Side-chain requirements of a minibinder against chemiosmotic efflux system C protein A

The site on chemiosmotic efflux system C protein A, from Pseudomonadota, is a largely helical surface where aromatic and aliphatic side chains lie among charged and polar ones. A binder must cover the nonpolar groups while compensating the polar groups for any water it displaces.

Target sequence: MIFKQTIAAVLTTTLLATATVALPAHASETTPVRIPATSAAIWQAIDKETAILDTLMQTGKLEELHHHAFAIRDLVAALPSHSGSLPAGKVAQIKTSGKYVATLAERLDAAGDAKDKAAATSNLRKLKEVLKGIRANE

Starting design, a 74-residue minibinder: SEIEADARLIIDMVGELRRLVAAHAADPRSEPREAVENNRSLVEKFIDELANGSGTPEARRAAAELREQADRLR

Computed backbone of the complex, before any changes:
């Protein structure tokens, strides 16, 4: 009961230090992705970011993959709150699959940082398959 | 390793497939067959990639175990 509500507990004085809590992706080198107002527009943004990832893979710019992988993670994470017309079970499935997207985005970032093109290619393929599955269940 | 990471991801996906199969059996209108089969297709694709990707005996054994689990959900 403690940690998930710890935000509250972050009292530390806690400094905001634990402002780590507040260490959203935006604190790093990337500008937070702007979340479109509708699920349809969110999917268009996901498609755009995916196309950019394809180009970066083809041109060998592996250290740039994380910007777009994390944008996709954040766009997918926004889908549940923009899917009010879907049944609760489908919204739950989007949330579950969003965890897979976040995992694959982190693996894609790590592969890109290591300049491991084989791992980056494999993880991008898996990311695309998970995205396709999310879209198909909507 | 990538093999271990893949296997762990697939374990989570098989768990979700098990839940969907049970939910469909309990109430087909709330969880239609199409949703179950879309998830199954994704699971099987990732298992196939694990089995055929690196080609190591470790990956093939992990994929065989996961495939057996997924096949029980048919």
């Amino acid at each position: 009961m403690i940690f998930k509500q710890t935000i509250a507990a972050v009292l530390t004085t806690t400094l905001l230090a634990t402002a780590t809590v507040a260490l959203p992706a935006h604190a790093s080198e990337t500008t937070p992705v702007r979340i479109p107002a509708t699920s349809a527009a969110i999917w268009q943004a996901i498609d755009k970011e995916t196309a950019i990832l394809d180009t970066l893979m083809q041109t060998g710019k592996l250290e740039e993959l994380h910007h777009h992988a994390f944008a996709i993670r954040d766009l997918v994470a926004a889908l549940p709150s923009h899917s009010g017309s879907l049944p609760a079970g489908k919204v739950a499935q989007i949330k579950t699959s969003g965890k897979y997207v976040a995992t694959l985005a982190e693996r894609l970032d790590a592969a890109g940082d290591a300049k491991d093109k084989a791992a980056a290619t494999s993880n991008l393929r898996k990311l695309k398959e998970v995205l396709k599955g999310i879209r198909a269940n909507e | 390793s990538e093999i271990e990471a893949d296997a762990r991801l697939i374990i989570d996906m098989v768990g979700e497939l098990r839940r969907l199969v049970a939910a469909h059996a309990a109430d087909p209108r709330s969880e239609p067959r199409e949703a179950v089969e879309n998830n199954r297709s994704l699971v099987e694709k990732f298992i196939d990639e694990l089995a055929n990707g690196s080609g190591t005996p470790e990956a093939r054994r992990a994929a065989a175990e996961l495939r057996e689990q997924a096949d029980r959900l048919r």

All structures and outcomes here came from computed predictions of the interface, and no affinity was measured. Each mutant was made from and compared with the reference, the best design up to that point, initially the starting design. Mutations always refer to the binder.

The first mutant combined D12M and M13Y in helix 1 with A35T in helix 2. D12 had a backbone hydrogen bond with target Y100, M13 lay against the same tyrosine, and A35 grazed target N137. The mutant was predicted to bind far worse. It could not be placed reliably on the target. Altering two neighbors of the tyrosine may have spoiled the fit, but no single mutation could be blamed.

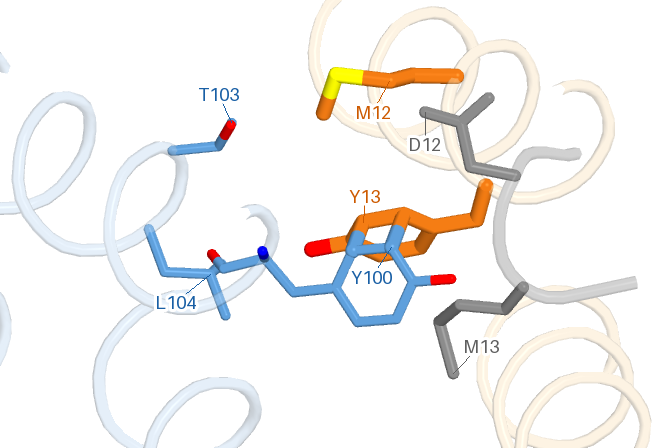
M13Y and D12M near target Y100, T103 and L104, with old side chains in gray, new ones in orange and target residues in blue. Throughout, dashed lines are the polar contacts of just the one model drawn; a bond that most other predictions lack is treated as absent in the text.

E2V replaced a helix 1 glutamate that formed a salt bridge with target R107, rested on target A119 and hydrogen-bonded to target N123. Predicted affinity fell. Valine made no lasting target contact, and binder A5 lost its packing against the arginine. A short hydrocarbon presumably could supply neither the reach nor the charge of glutamate.

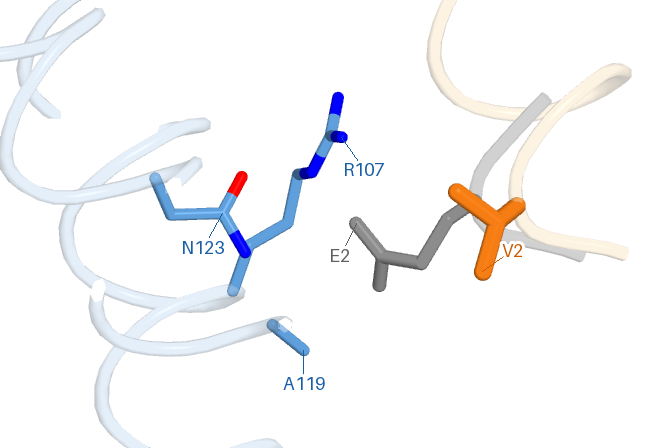
E2V beside target R107, A119 and N123.

E2Q substituted an amide for the same glutamate, the partner of target R107, A119 and N123. The predicted effect was negative. Glutamine only brushed the arginine and asparagine, and the packing of binder A5 was again lost. Since glutamine is about as long as glutamate, the two mutants together suggested that the negative charge mattered.

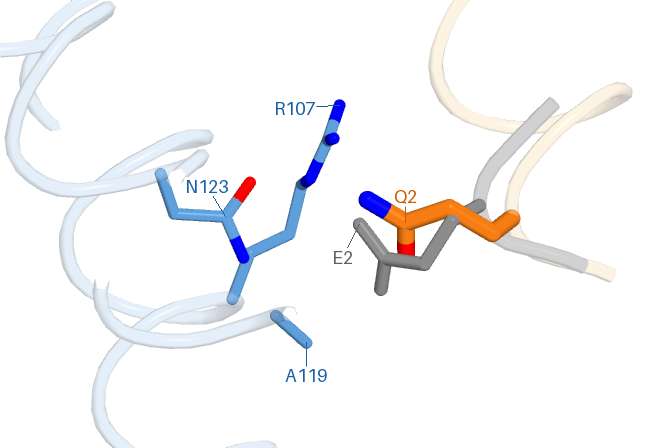
E2Q with target R107, A119 and N123.

M13S shortened the helix 1 methionine that lay against target Y100. This was predicted to diminish binding. Serine still touched the tyrosine, and binder E49 gained packing with target K126, but binder L9 and F46 lost theirs with target L104 and E129, respectively. The small polar side chain probably covered the ring less well and let the neighboring contacts loosen.

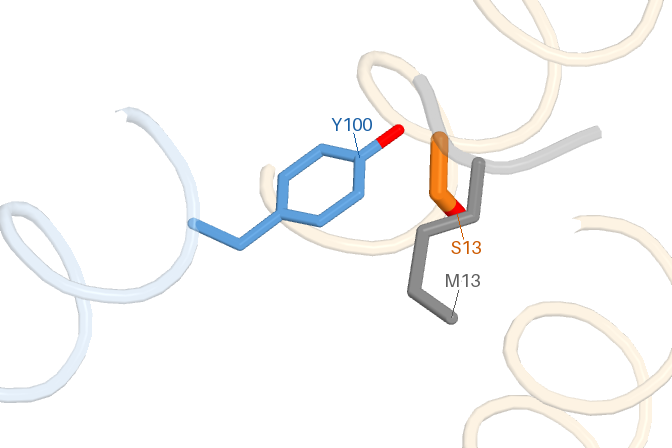
M13S next to target Y100.

L9H exchanged a helix 1 leucine, seated against target Y100 and L104, for histidine. Predicted affinity fell sharply. Histidine kept only the tyrosine contact, and the binder shifted, separating its E2 from target A119 and N123 and its A5 from target R107. A flat, polar ring appeared to be a poor replacement for leucine on this nonpolar patch.

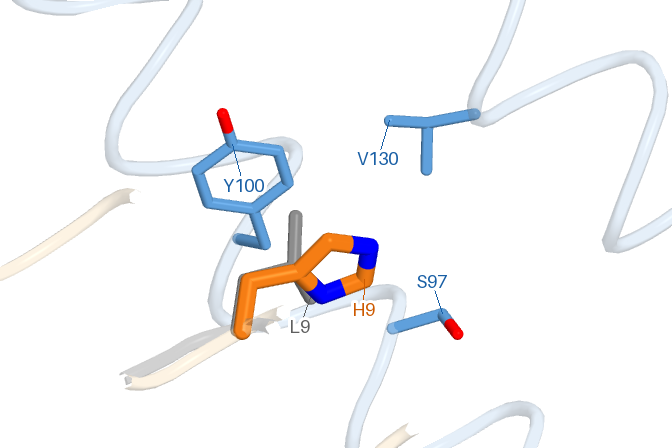
L9H near target S97, Y100 and V130, with the old binder superimposed on the new pose.

A5Y enlarged the helix 1 alanine that sat against target R107. The mutation was predicted to diminish binding greatly. The tyrosine residue had a backbone hydrogen bond with that arginine, but the binder moved, and its E16 came to rest on target Y100. There was probably too little room for a ring in the original arrangement.

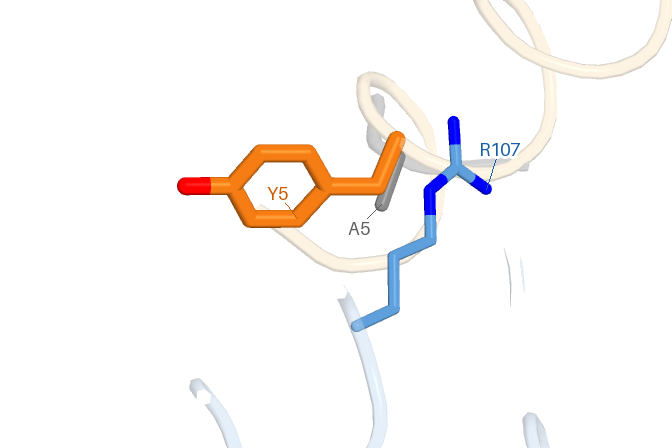
A5Y beside target R107, with the old binder superimposed on the new pose.

D6Y replaced the helix 1 aspartate that formed salt bridges with target R107 and K126. The predicted effect was strongly negative. No dependable binding geometry emerged. A compact carboxylate suits a position between two positive side chains, so lost charge, added bulk or both may have been responsible.

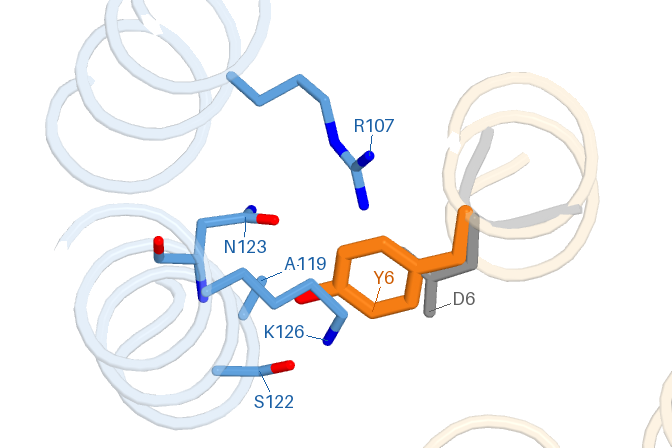
D6Y near target R107, N123 and K126, with the mutant overlaid on the earlier design's pose.

The next mutant joined D6Y to A5E and the loop mutation E31T. In the reference, A5 touched target R107, D6 paired with target R107 and K126, and E31 hydrogen-bonded to target Q93. This combination was predicted to bind far worse. Its position on the target was uncertain. D6Y alone had been enough for a large loss, so the other mutations could not be judged, except that a new acid next door did not make up for it.

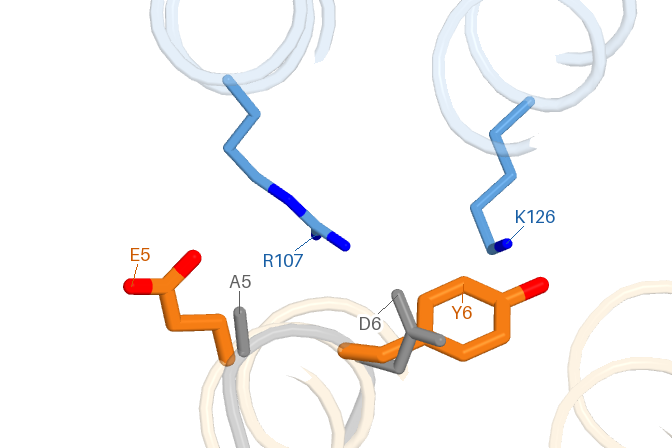
D6Y and A5E near target R107 and K126, with the mutant overlaid on the earlier design's pose.

R19I in helix 1 was combined with K45Y and F46W in helix 2. R19 skimmed target Q93, K45 packed and formed a salt bridge with target E129, and F46 nestled against target K126, E129 and V130. Predicted affinity fell steeply. The complex could not be modelled with confidence. Adjacent bulky rings may have crowded the interface while a charge pair was lost, although the mutations were not tested separately.

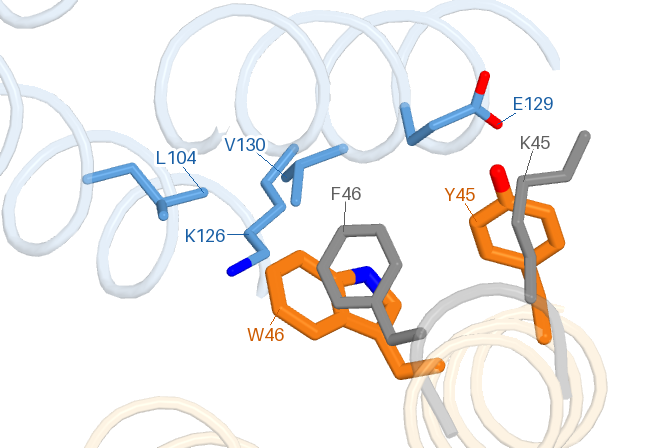
F46W and K45Y with target L104, K126, E129 and V130.

I11G removed a helix 1 side chain that had no consistent contact with the target. It was predicted to boost binding, and this mutant became the reference. Glycine did not engage the target either and usually destabilizes helices, so the contacts left the gain unexplained.

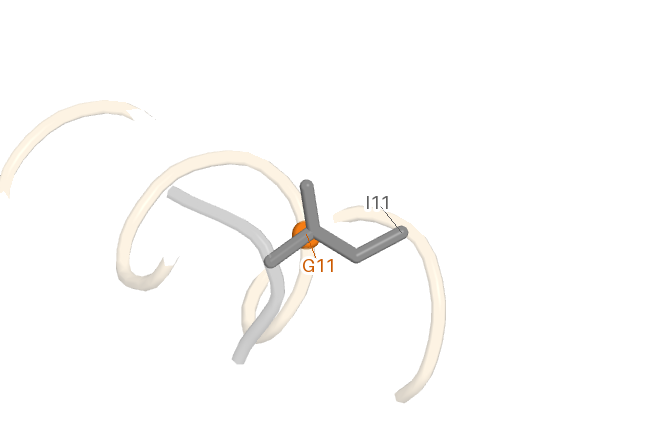
I11G, with no target residue near enough to be drawn.

D6Q, E16Y and K45Y were then made together on the I11G background. D6 bridged target R107 and K126, E16 in helix 1 leaned on target T96, and K45 lay against target E129. The predicted effect was large and negative. The mutant had no reliable placement. Neutralizing position 6 was a plausible cause, consistent with D6Y, but either new tyrosine could have contributed.

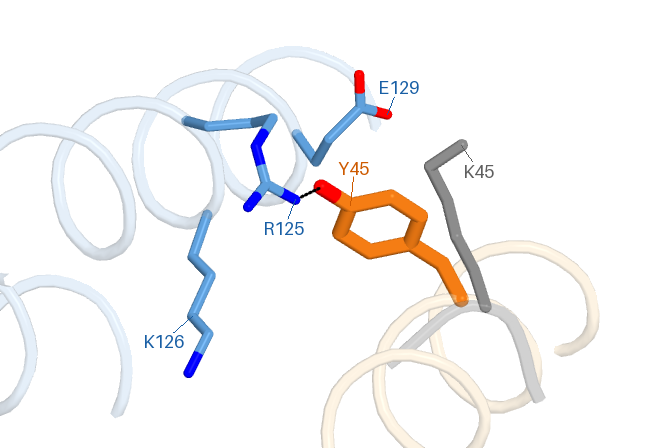
K45Y near target R125, K126 and E129.

N39H changed a helix 2 asparagine that lacked a stable partner on the target. Predicted affinity rose, and N39H joined I11G in the reference. The histidine settled against target Y100. Its larger ring probably let helix 2 reach a tyrosine that helix 1 already contacted.

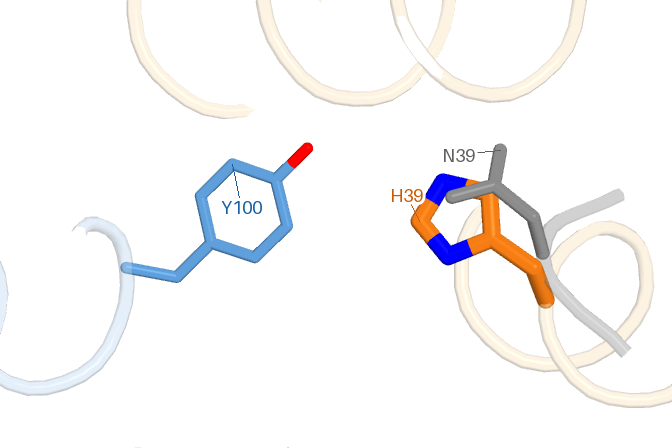
N39H beside target Y100.

E16D was combined with the loop mutations S30E and E31T. E16 rested on target T96, while S30 made only glancing contact with target G89, as E31 now did with target G89 and Q93. The mutant was predicted to bind better, and all three mutations entered the reference. D16 kept the threonine contact and added packing and a hydrogen bond with target Y100. E30 hydrogen-bonded to the backbone of target A88 and, backbone to backbone, with target G89, which T31 merely brushed. Nearby, binder P32 met target P87 and K90, and binder E34 formed a salt bridge with that lysine. The gain could have come from the shorter acid, the more closely engaged loop or both.

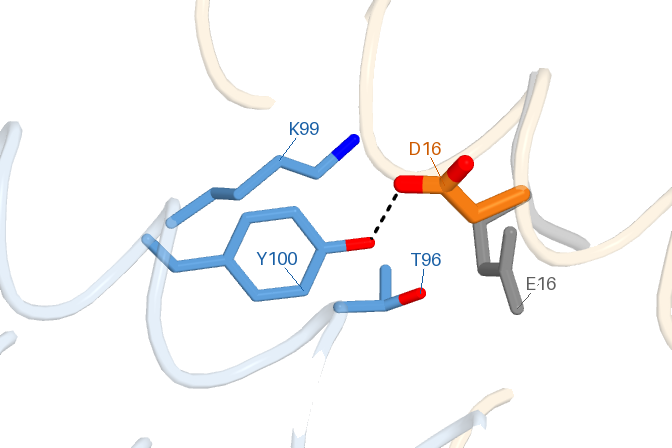
E16D with target T96, K99 and Y100.

L20V trimmed a helix 1 leucine that lay against target Q93. Predicted affinity was essentially unchanged, and the reference was retained. Valine preserved that contact. Binder D16 gained a salt bridge with target K99, and binder T31 and L42 gained packing with target G89 and Y100, respectively, while binder K45 and F46 lost packing with target E129. These changes may have offset one another.

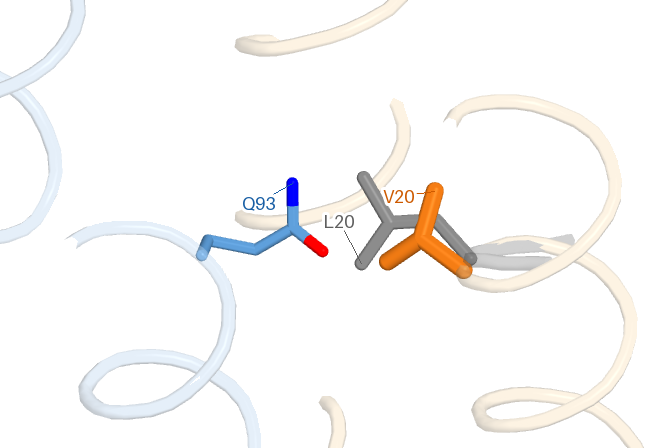
L20V next to target Q93.

E65T altered a helix 3 glutamate with no persistent target contact. The predicted effect was about neutral, and the mutation was not kept. Threonine likewise found no partner, which probably explained the tolerance. A salt bridge appeared between binder D16 and target K99, without evident benefit.

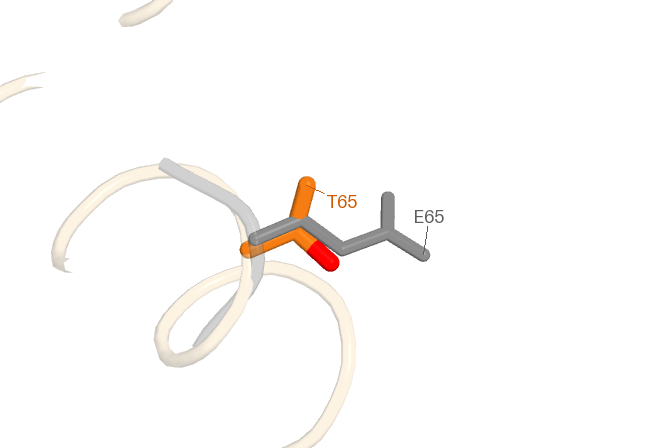
E65T, with no target residue close enough to be shown.

D16K, L20R and F46Y were introduced together. D16 contacted target T96 and Y100, L20 touched target Q93, and F46 sat against target K126, E129 and V130. The set was predicted to diminish binding severely, and the reference stood. No trustworthy arrangement of the complex was obtained. New positive charges near target K99, or a hydroxyl at the phenylalanine's packing site, might have been unfavorable, but their effects could not be separated.

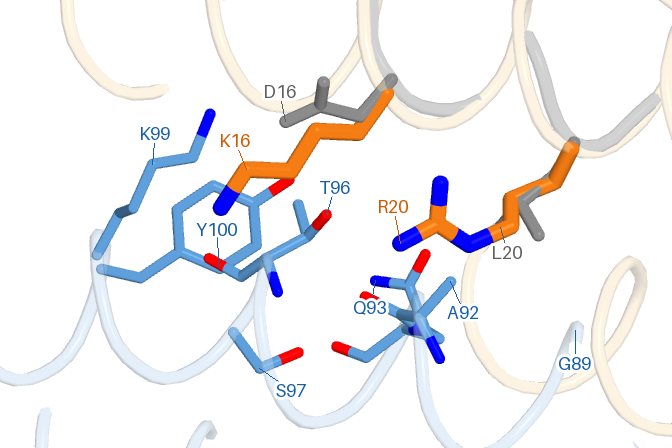
D16K and L20R near target Q93, T96, K99 and Y100, with the mutant overlaid on the earlier design's pose.

The best design in the series carried I11G, E16D, S30E, E31T and N39H, and was predicted to bind far better than the starting design.

Final sequence: SEIEADARLIGDMVGDLRRLVAAHAADPRETPREAVENHRSLVEKFIDELANGSGTPEARRAAAELREQADRLR

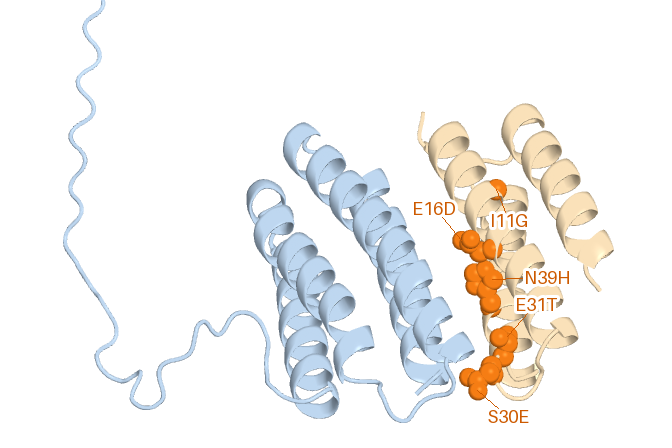
The whole final complex, with the target in pale blue, the binder in pale orange and side chains that differ from the start as orange spheres.

Overall, the predictions favored acids at binder positions 2 and 6, facing the positive patch of target R107 and K126, with a small alanine at position 5. Around target Y100 they favored nonpolar leucine and methionine at positions 9 and 13, and histidine at 39, which also hydrogen-bonded to target Q93 in the final model. Binder L42 and F46 covered target E129 and V130, with binder K45 alongside, although none was varied alone. Binder D16, E30 and T31 were favored as a set, accompanied by new contacts around target P87 to K90. Position 20 accepted leucine or valine, and glycine was preferred to isoleucine at 11 for no apparent contact-based reason. The predictions argued against removing the acids at 2 and 6, placing a bulky ring at 5, or putting polar residues at 9 and 13. Combinations that added aromatic bulk at 45 and 46, or positive charge at 16 and 20, were also disfavored, though the evidence against each of those mutations individually was weaker.